User: How does a nanobody grip a site made largely of beta strands, where greasy side chains lie among charged ones and polar groups need new partners as they shed water? The target is U6 snRNA-associated Sm-like protein LSm5.

Target sequence: ELVDKCIGSRIHIVMKSDKEIVGTLLGFDDFVNMVLEDVTEFEITPEGRRITKLDQILLNGNNITMLVPGGEGP

Starting nanobody: EVQLVESGGGLVQPGRSLTLSCAASGFTLSDSIMGWYRQAPGKQRELVALIFYGLTLYADSVKGRFTISRDNAKNSIYLQMNSLRPEDTALYYCAKLRPFRGYATVADVDYWGQGTQVTVSS

The predicted pose of the binder on its target:
């Protein structure tokens, strides 16, 4: 559906935790599990915002709260 | 106890095909992120392919030539390797990634198999 149109594009994902993910969407399945590349993870911690760079990840769709196509991240 | 047992490696000529198998025990394969990794002499272990439910991921170097598949009834995954090249020579490992609980990166391997050697040589 809307996620189909985001394949190959940057996508901003808000997780149920205090984490947000920005990456290039490579694919997804019927459960909205996703494969992303060129990923930046943002996490709010007591010490401030933590930024982590990752190559490729697979996200479980059960932990996603919101998807923002083309988003810049936090 | 989690066990991963690879088989199907061997010596083949360039352009030929091989099918690797990985029999899993001690966990439900269908709920796990499974993959194949390889390590060539003098190089770091690298991802070849992953499978999770209907989602697959391939390294660029093997796209179009390799296919990962799963047989839940046999609790096994496979790697069909076509159009093999000398650069595909490596020790190939079956891997189970760390469980997808809450939130986690997919890069974290929980268990490795013993490896099966694939040698592509004239």

Model: It has to match both kinds of chemistry. Here, the binder's CDR2 covers a patch around target F28, V35 and L58, CDR1 also touches L58, and CDR3 reaches target I21, E41, L54, L59 and N60. Numbering runs sequentially along each chain, without an antibody scheme. Every structure and binding effect here is predicted by computer rather than measured. Each step is compared with the template, the best design so far.

User: What do I33V and T105W do?

Model: The design ranks better and becomes the template. In CDR1, valine keeps isoleucine's contact with target L58. In CDR3, tryptophan rests against target L54 as threonine does, and adds a hydrogen bond to target D55. That bond plausibly helps, though the two edits cannot be separated.

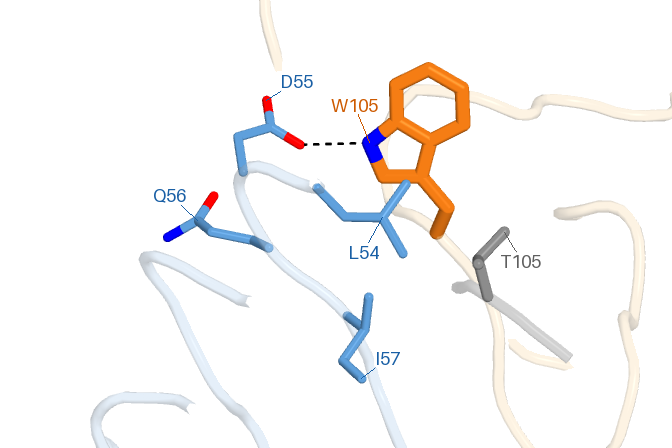
T105W is shown near target L54 and D55, with the old side chain gray, the new one orange and target residues blue. Here and below, any dashes link polar atoms that lie close in one sampled model; the discussion ignores those that don't recur across predictions.

User: What about R101S with Y103R?

Model: Predicted binding is weaker, so the template stays. In its CDR3, R101 only grazes target K19, but Y103 lies against target I21, L54, I57 and L59 and hydrogen-bonds to target E41. The variant cannot be placed reliably, so blaming the lost ring is an inference.

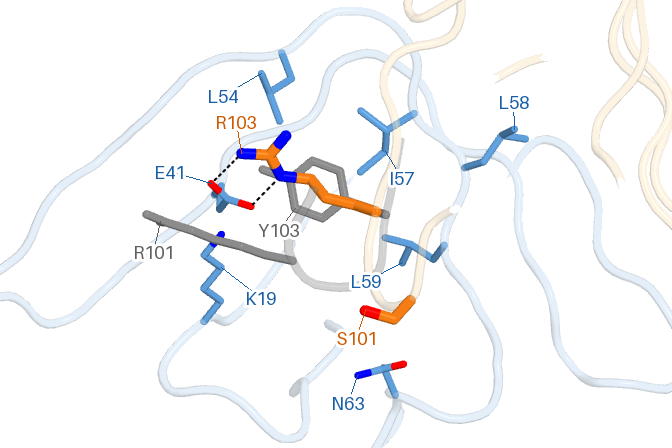
Y103R and R101S appear with target K19, E41, I57 and L59.

User: And V33M with G102N?

Model: This pair is far less likely to bind, by the model, and is dropped. In the template, V33 touches target L58, and G102 in CDR3 makes a backbone-to-backbone hydrogen bond with target N60. Larger side chains might crowd either spot, but there is no dependable structure to show it.

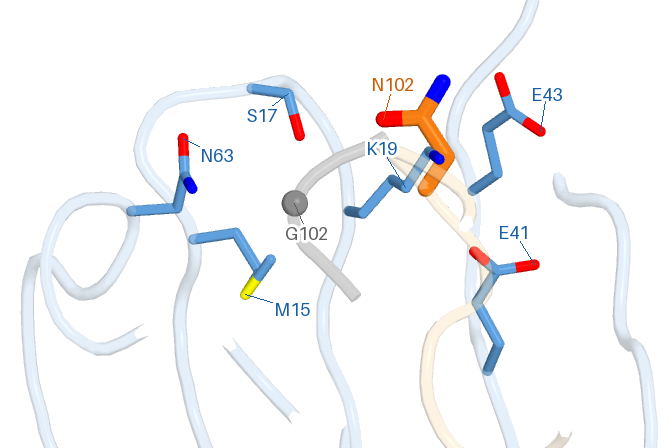
G102N is overlaid on the template's pose, near target M15, S17 and K19.

User: How do R101L and Y103S fare?

Model: They rank far worse, and neither is kept. Leucine replaces an arginine that hardly reaches target K19, while serine is too short to span the hydrophobic surface and reach target E41 as tyrosine does. That seems the likelier cost, although the variant's position is uncertain.

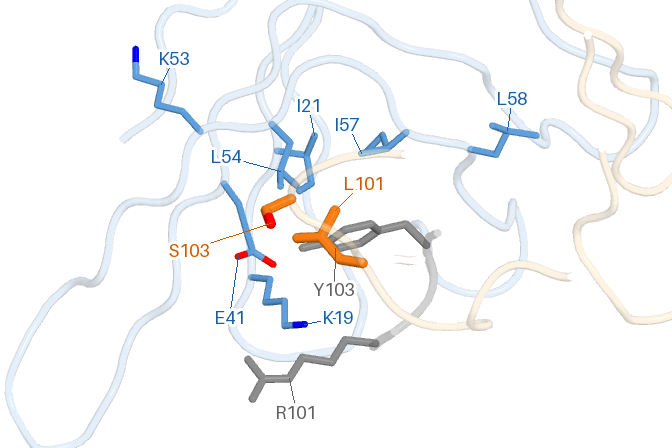
Y103S and R101L are overlaid on the template's pose, beside target K19, I21 and E41.

User: What happens with P99Y and R101E?

Model: Predicted affinity is much higher, and both CDR3 edits enter the template. Proline has no lasting target contact, whereas Y99 leans on target N60 and hydrogen-bonds to it. E101 touches target S17 and forms a salt bridge with target K19, putting an opposite charge where arginine offers a like one. Both edits could contribute, and the gain comes despite binder V33 loosening its contact with target L58.

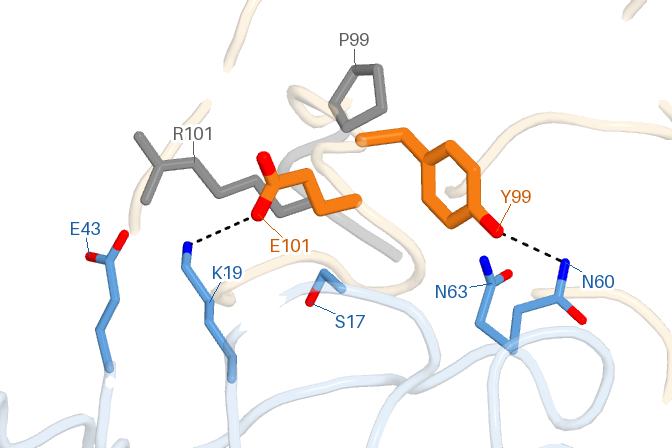
R101E and P99Y are drawn with target S17, K19 and N60.

User: What about G54N and G102E?

Model: The design is predicted to bind worse, so both glycines stay. In CDR2, the backbone of G54 hydrogen-bonds to target D29, which asparagine merely brushes. E102 keeps the backbone bond to target N60 and gains contacts with target M15 and N63, a hydrogen bond to S17 and a salt bridge with K19. The lost bond or the loss of glycine's backbone freedom may outweigh these additions.

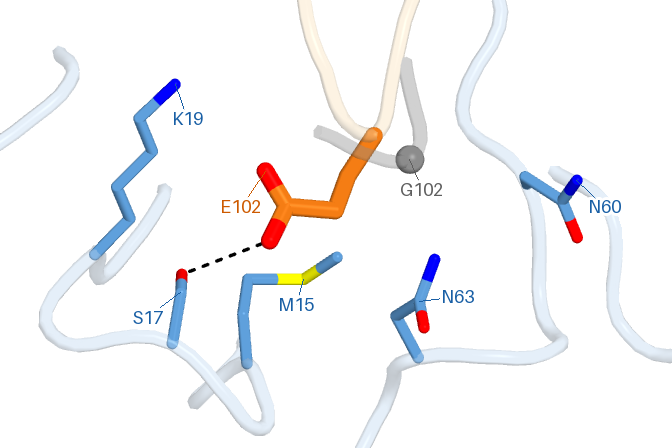
G102E sits among target M15, S17, K19, N60 and N63.

User: And L55V with G102Q?

Model: Predicted binding is much weaker, and the template stands. Binder L55 in CDR2 nestles among target F28, D29, N33, M34 and V35; the shorter valine loses M34 and picks up L58. Q102 retains the backbone bond to target N60, touches M15 and hydrogen-bonds to S17. Meanwhile binder E101 gains a backbone bond to target N63 but loses its salt bridge with K19. The cost could lie in either loop.

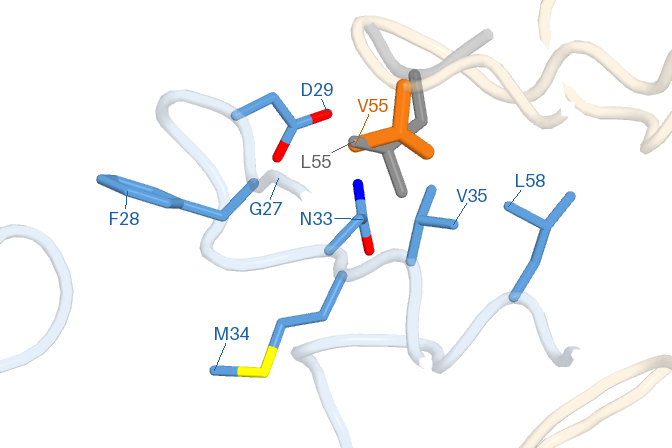
L55V is shown with target F28, N33, M34, V35 and L58.

User: What do Y53L and L57P do?

Model: The design is more likely to bind, by the model, and both CDR2 edits carry forward. Tyrosine only skims target D29, N33 and N60, while L53 settles against N33. P57 keeps leucine's contact with target V35 and trades target Q56 for L58. Binder L55 also gains target L58, while binder F52 loses target N33. A snugger fit of the loop as a whole may explain the gain.

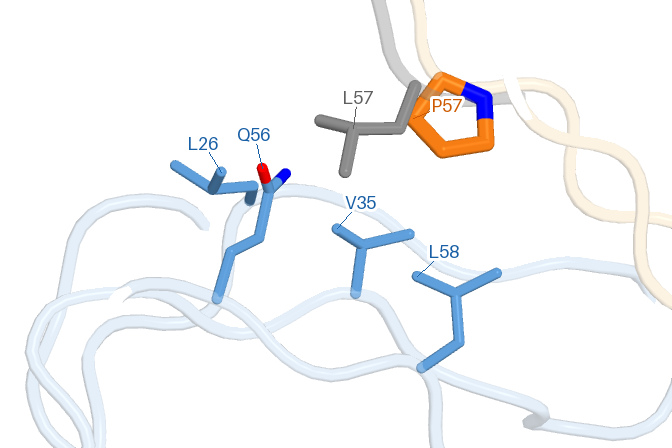
L57P appears beside target V35, Q56 and L58.

User: How about Y103V with A104M?

Model: This step ranks far worse and is discarded. The template's Y103 hydrogen-bonds to target K19 and E41 while contacting I21, I57 and L59, and binder A104 pairs its backbone with that of target L58. Valine lacks both ring and hydroxyl, and methionine might disturb the pairing. With no trustworthy placement, both explanations remain tentative.

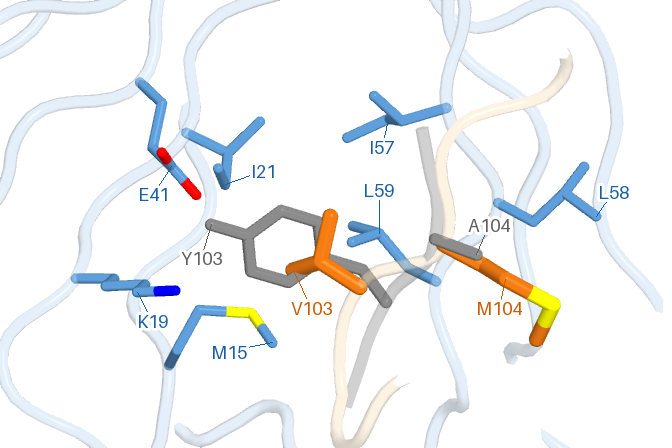
Y103V and A104M are drawn near target K19, I21, E41 and L58.

User: And Y103R with V106A?

Model: Predicted affinity is much lower, so the template holds. R103 makes a salt bridge with target E41 and touches M15, I57 and L59, but it loses I21 and brings positive charge close to K19. A106 keeps the backbone bond with target Q56 but lacks valine's packing there. Binder L55 and P57 also slip off target L58. Charge repulsion and looser packing may together outweigh the salt bridge.

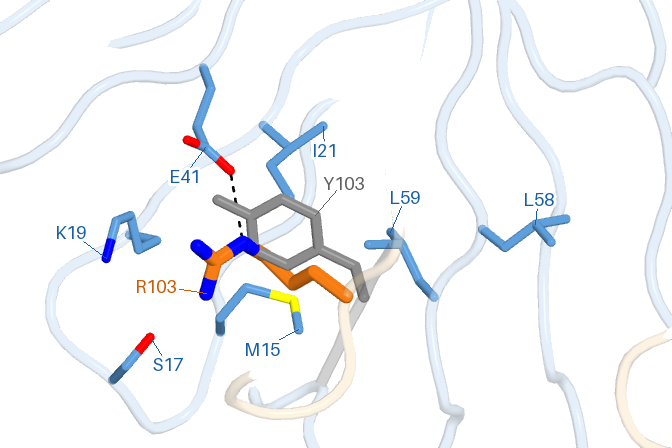
Y103R is shown among target M15, K19, E41 and L59.

User: What comes of Y99Q and W105R?

Model: The variant is predicted to bind far worse and is set aside. Q99 has no stable target contact, giving up tyrosine's hold on target N60. R105 still touches target L54, but exchanges the hydrogen bond to D55 for a salt bridge with E41. Binder L55, P57 and E101 lose contacts too, suggesting a disturbance beyond the edited positions.

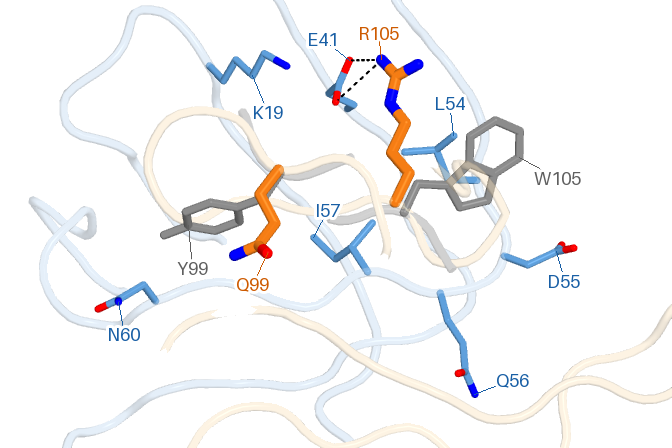
W105R and Y99Q appear with target E41, L54, D55 and N60.

User: What about L55I and G102I?

Model: By the model, this design is far less likely to bind, and the template remains. Its L55 fits the patch around target F28, M34 and V35, and its G102 bonds to the backbone of target N60. Isoleucine branches next to the backbone, which may suit neither spot, but the variant's contacts cannot be assigned with confidence.

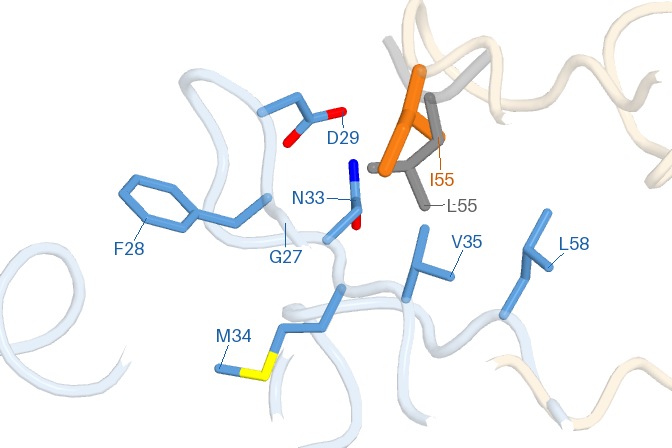
L55I is overlaid on the template's pose, near target F28, M34 and V35.

User: How do V33F and Y99L fare?

Model: They rank far worse and are left out. F33 presses against target L58, which valine now scarcely reaches, but binder F52 and P57 lose that same residue. L99 gives up tyrosine's packing and hydrogen bond with target N60. Despite some new contacts elsewhere, the bulky phenylalanine may displace CDR2 while CDR3 loses an anchor.

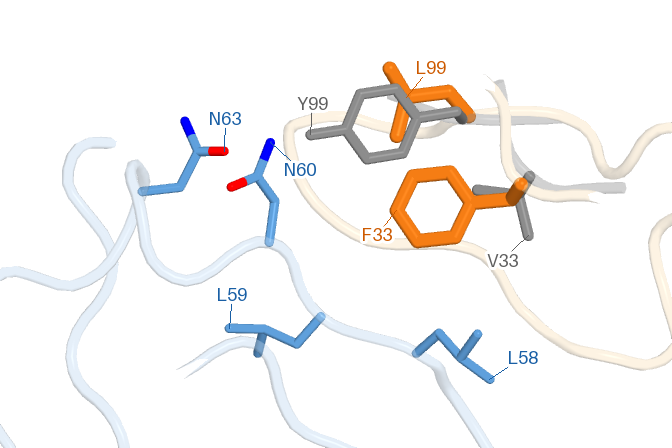
V33F and Y99L are drawn with target L58 and N60.

User: And L55N with W105T?

Model: Predicted binding is far weaker, so neither edit stays. Asparagine puts a polar amide where leucine meets the largely greasy patch around target F28 and V35. Threonine removes the tryptophan that touches target L54 and bonds to D55. Either could hurt, but the predicted complex is too uncertain to say how.

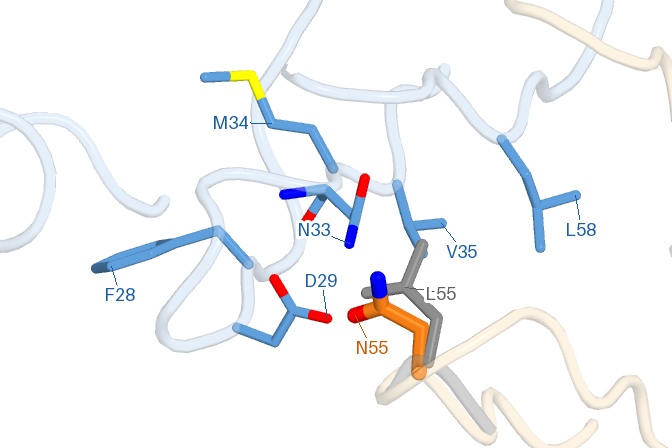
L55N sits beside target F28, M34, V35 and L58.

User: What do G54A and Y99F do?

Model: Predicted affinity is lower, and the template is unchanged. A54 touches target D29 but loses glycine's backbone hydrogen bond to it. F99 still lies against target N60, but lacks tyrosine's hydroxyl and its hydrogen bond. This suggests that the polar bonds matter, although neighbouring contacts shift too and neither edit is isolated.

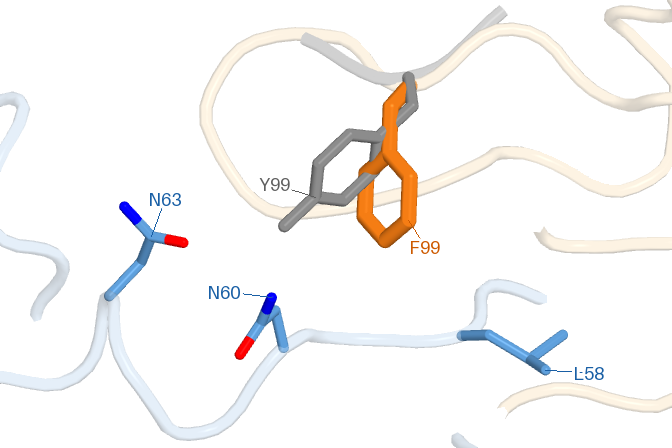
Y99F is shown near target L58, N60 and N63.

User: What about Y99L with E101S?

Model: The design ranks worse and is not kept. L99 again fails to hold target N60. S101 touches target K19 and hydrogen-bonds to it, a neutral substitute for glutamate's salt bridge, while binder Y103 loses K19 and gains packing with target E41 and L54. Poorer pairing at N60 and K19 is a plausible cause.

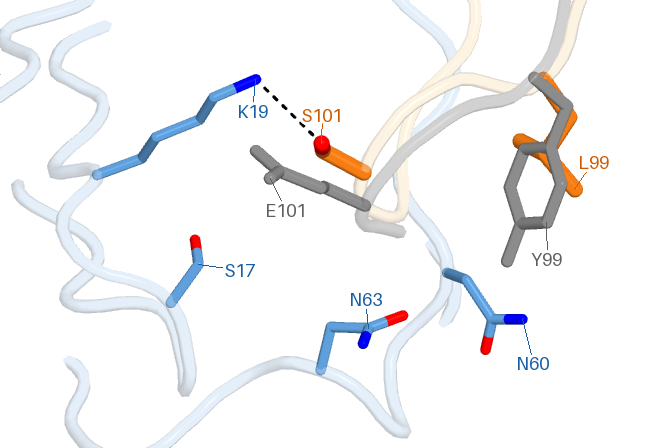
E101S and Y99L appear with target S17, K19 and N60.

User: Which design comes out best overall?

Model: The template formed at the Y53L and L57P step does. It carries I33V, Y53L, L57P, P99Y, R101E and T105W, ranks far better than the start, and has a confidently predicted interface.

Final sequence: EVQLVESGGGLVQPGRSLTLSCAASGFTLSDSVMGWYRQAPGKQRELVALIFLGLTPYADSVKGRFTISRDNAKNSIYLQMNSLRPEDTALYYCAKLRYFEGYAWVADVDYWGQGTQVTVSS

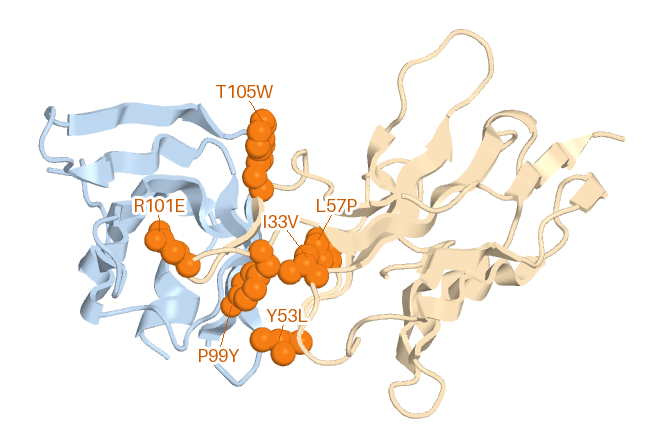
The whole final complex shows the target in pale blue and the binder in pale orange, with side chains that differ from the start as orange spheres.

User: So what does this target want from a binder?

Model: Because the edits come in pairs, preferences at single positions are inferences. The predictions favor a CDR3 that runs along the target like an extra strand, with binder G102, A104 and V106 bonding to the backbones of target N60, L58 and Q56. Around it, they favor aromatic side chains that also hydrogen-bond: Y99 at target N60, W105 at target L54 and D55, and Y103 over target I21, I57 and L59, reaching both K19 and E41. An acid at binder 101 complements target K19.

In CDR2, they favor nonpolar side chains of the appropriate shape: L55 in the patch around target F28, M34 and V35, L53 against target N33, and L50, F52 and P57 around target L58. Binder G54 supplies a backbone bond to target D29.

The predictions argue against replacing the binder's glycines at 54 and 102, putting a bulky residue at 33, making 55 polar or beta-branched, and giving up the aromatics at 99, 103 and 105, even when an arginine at 103 or 105 offers a salt bridge with target E41.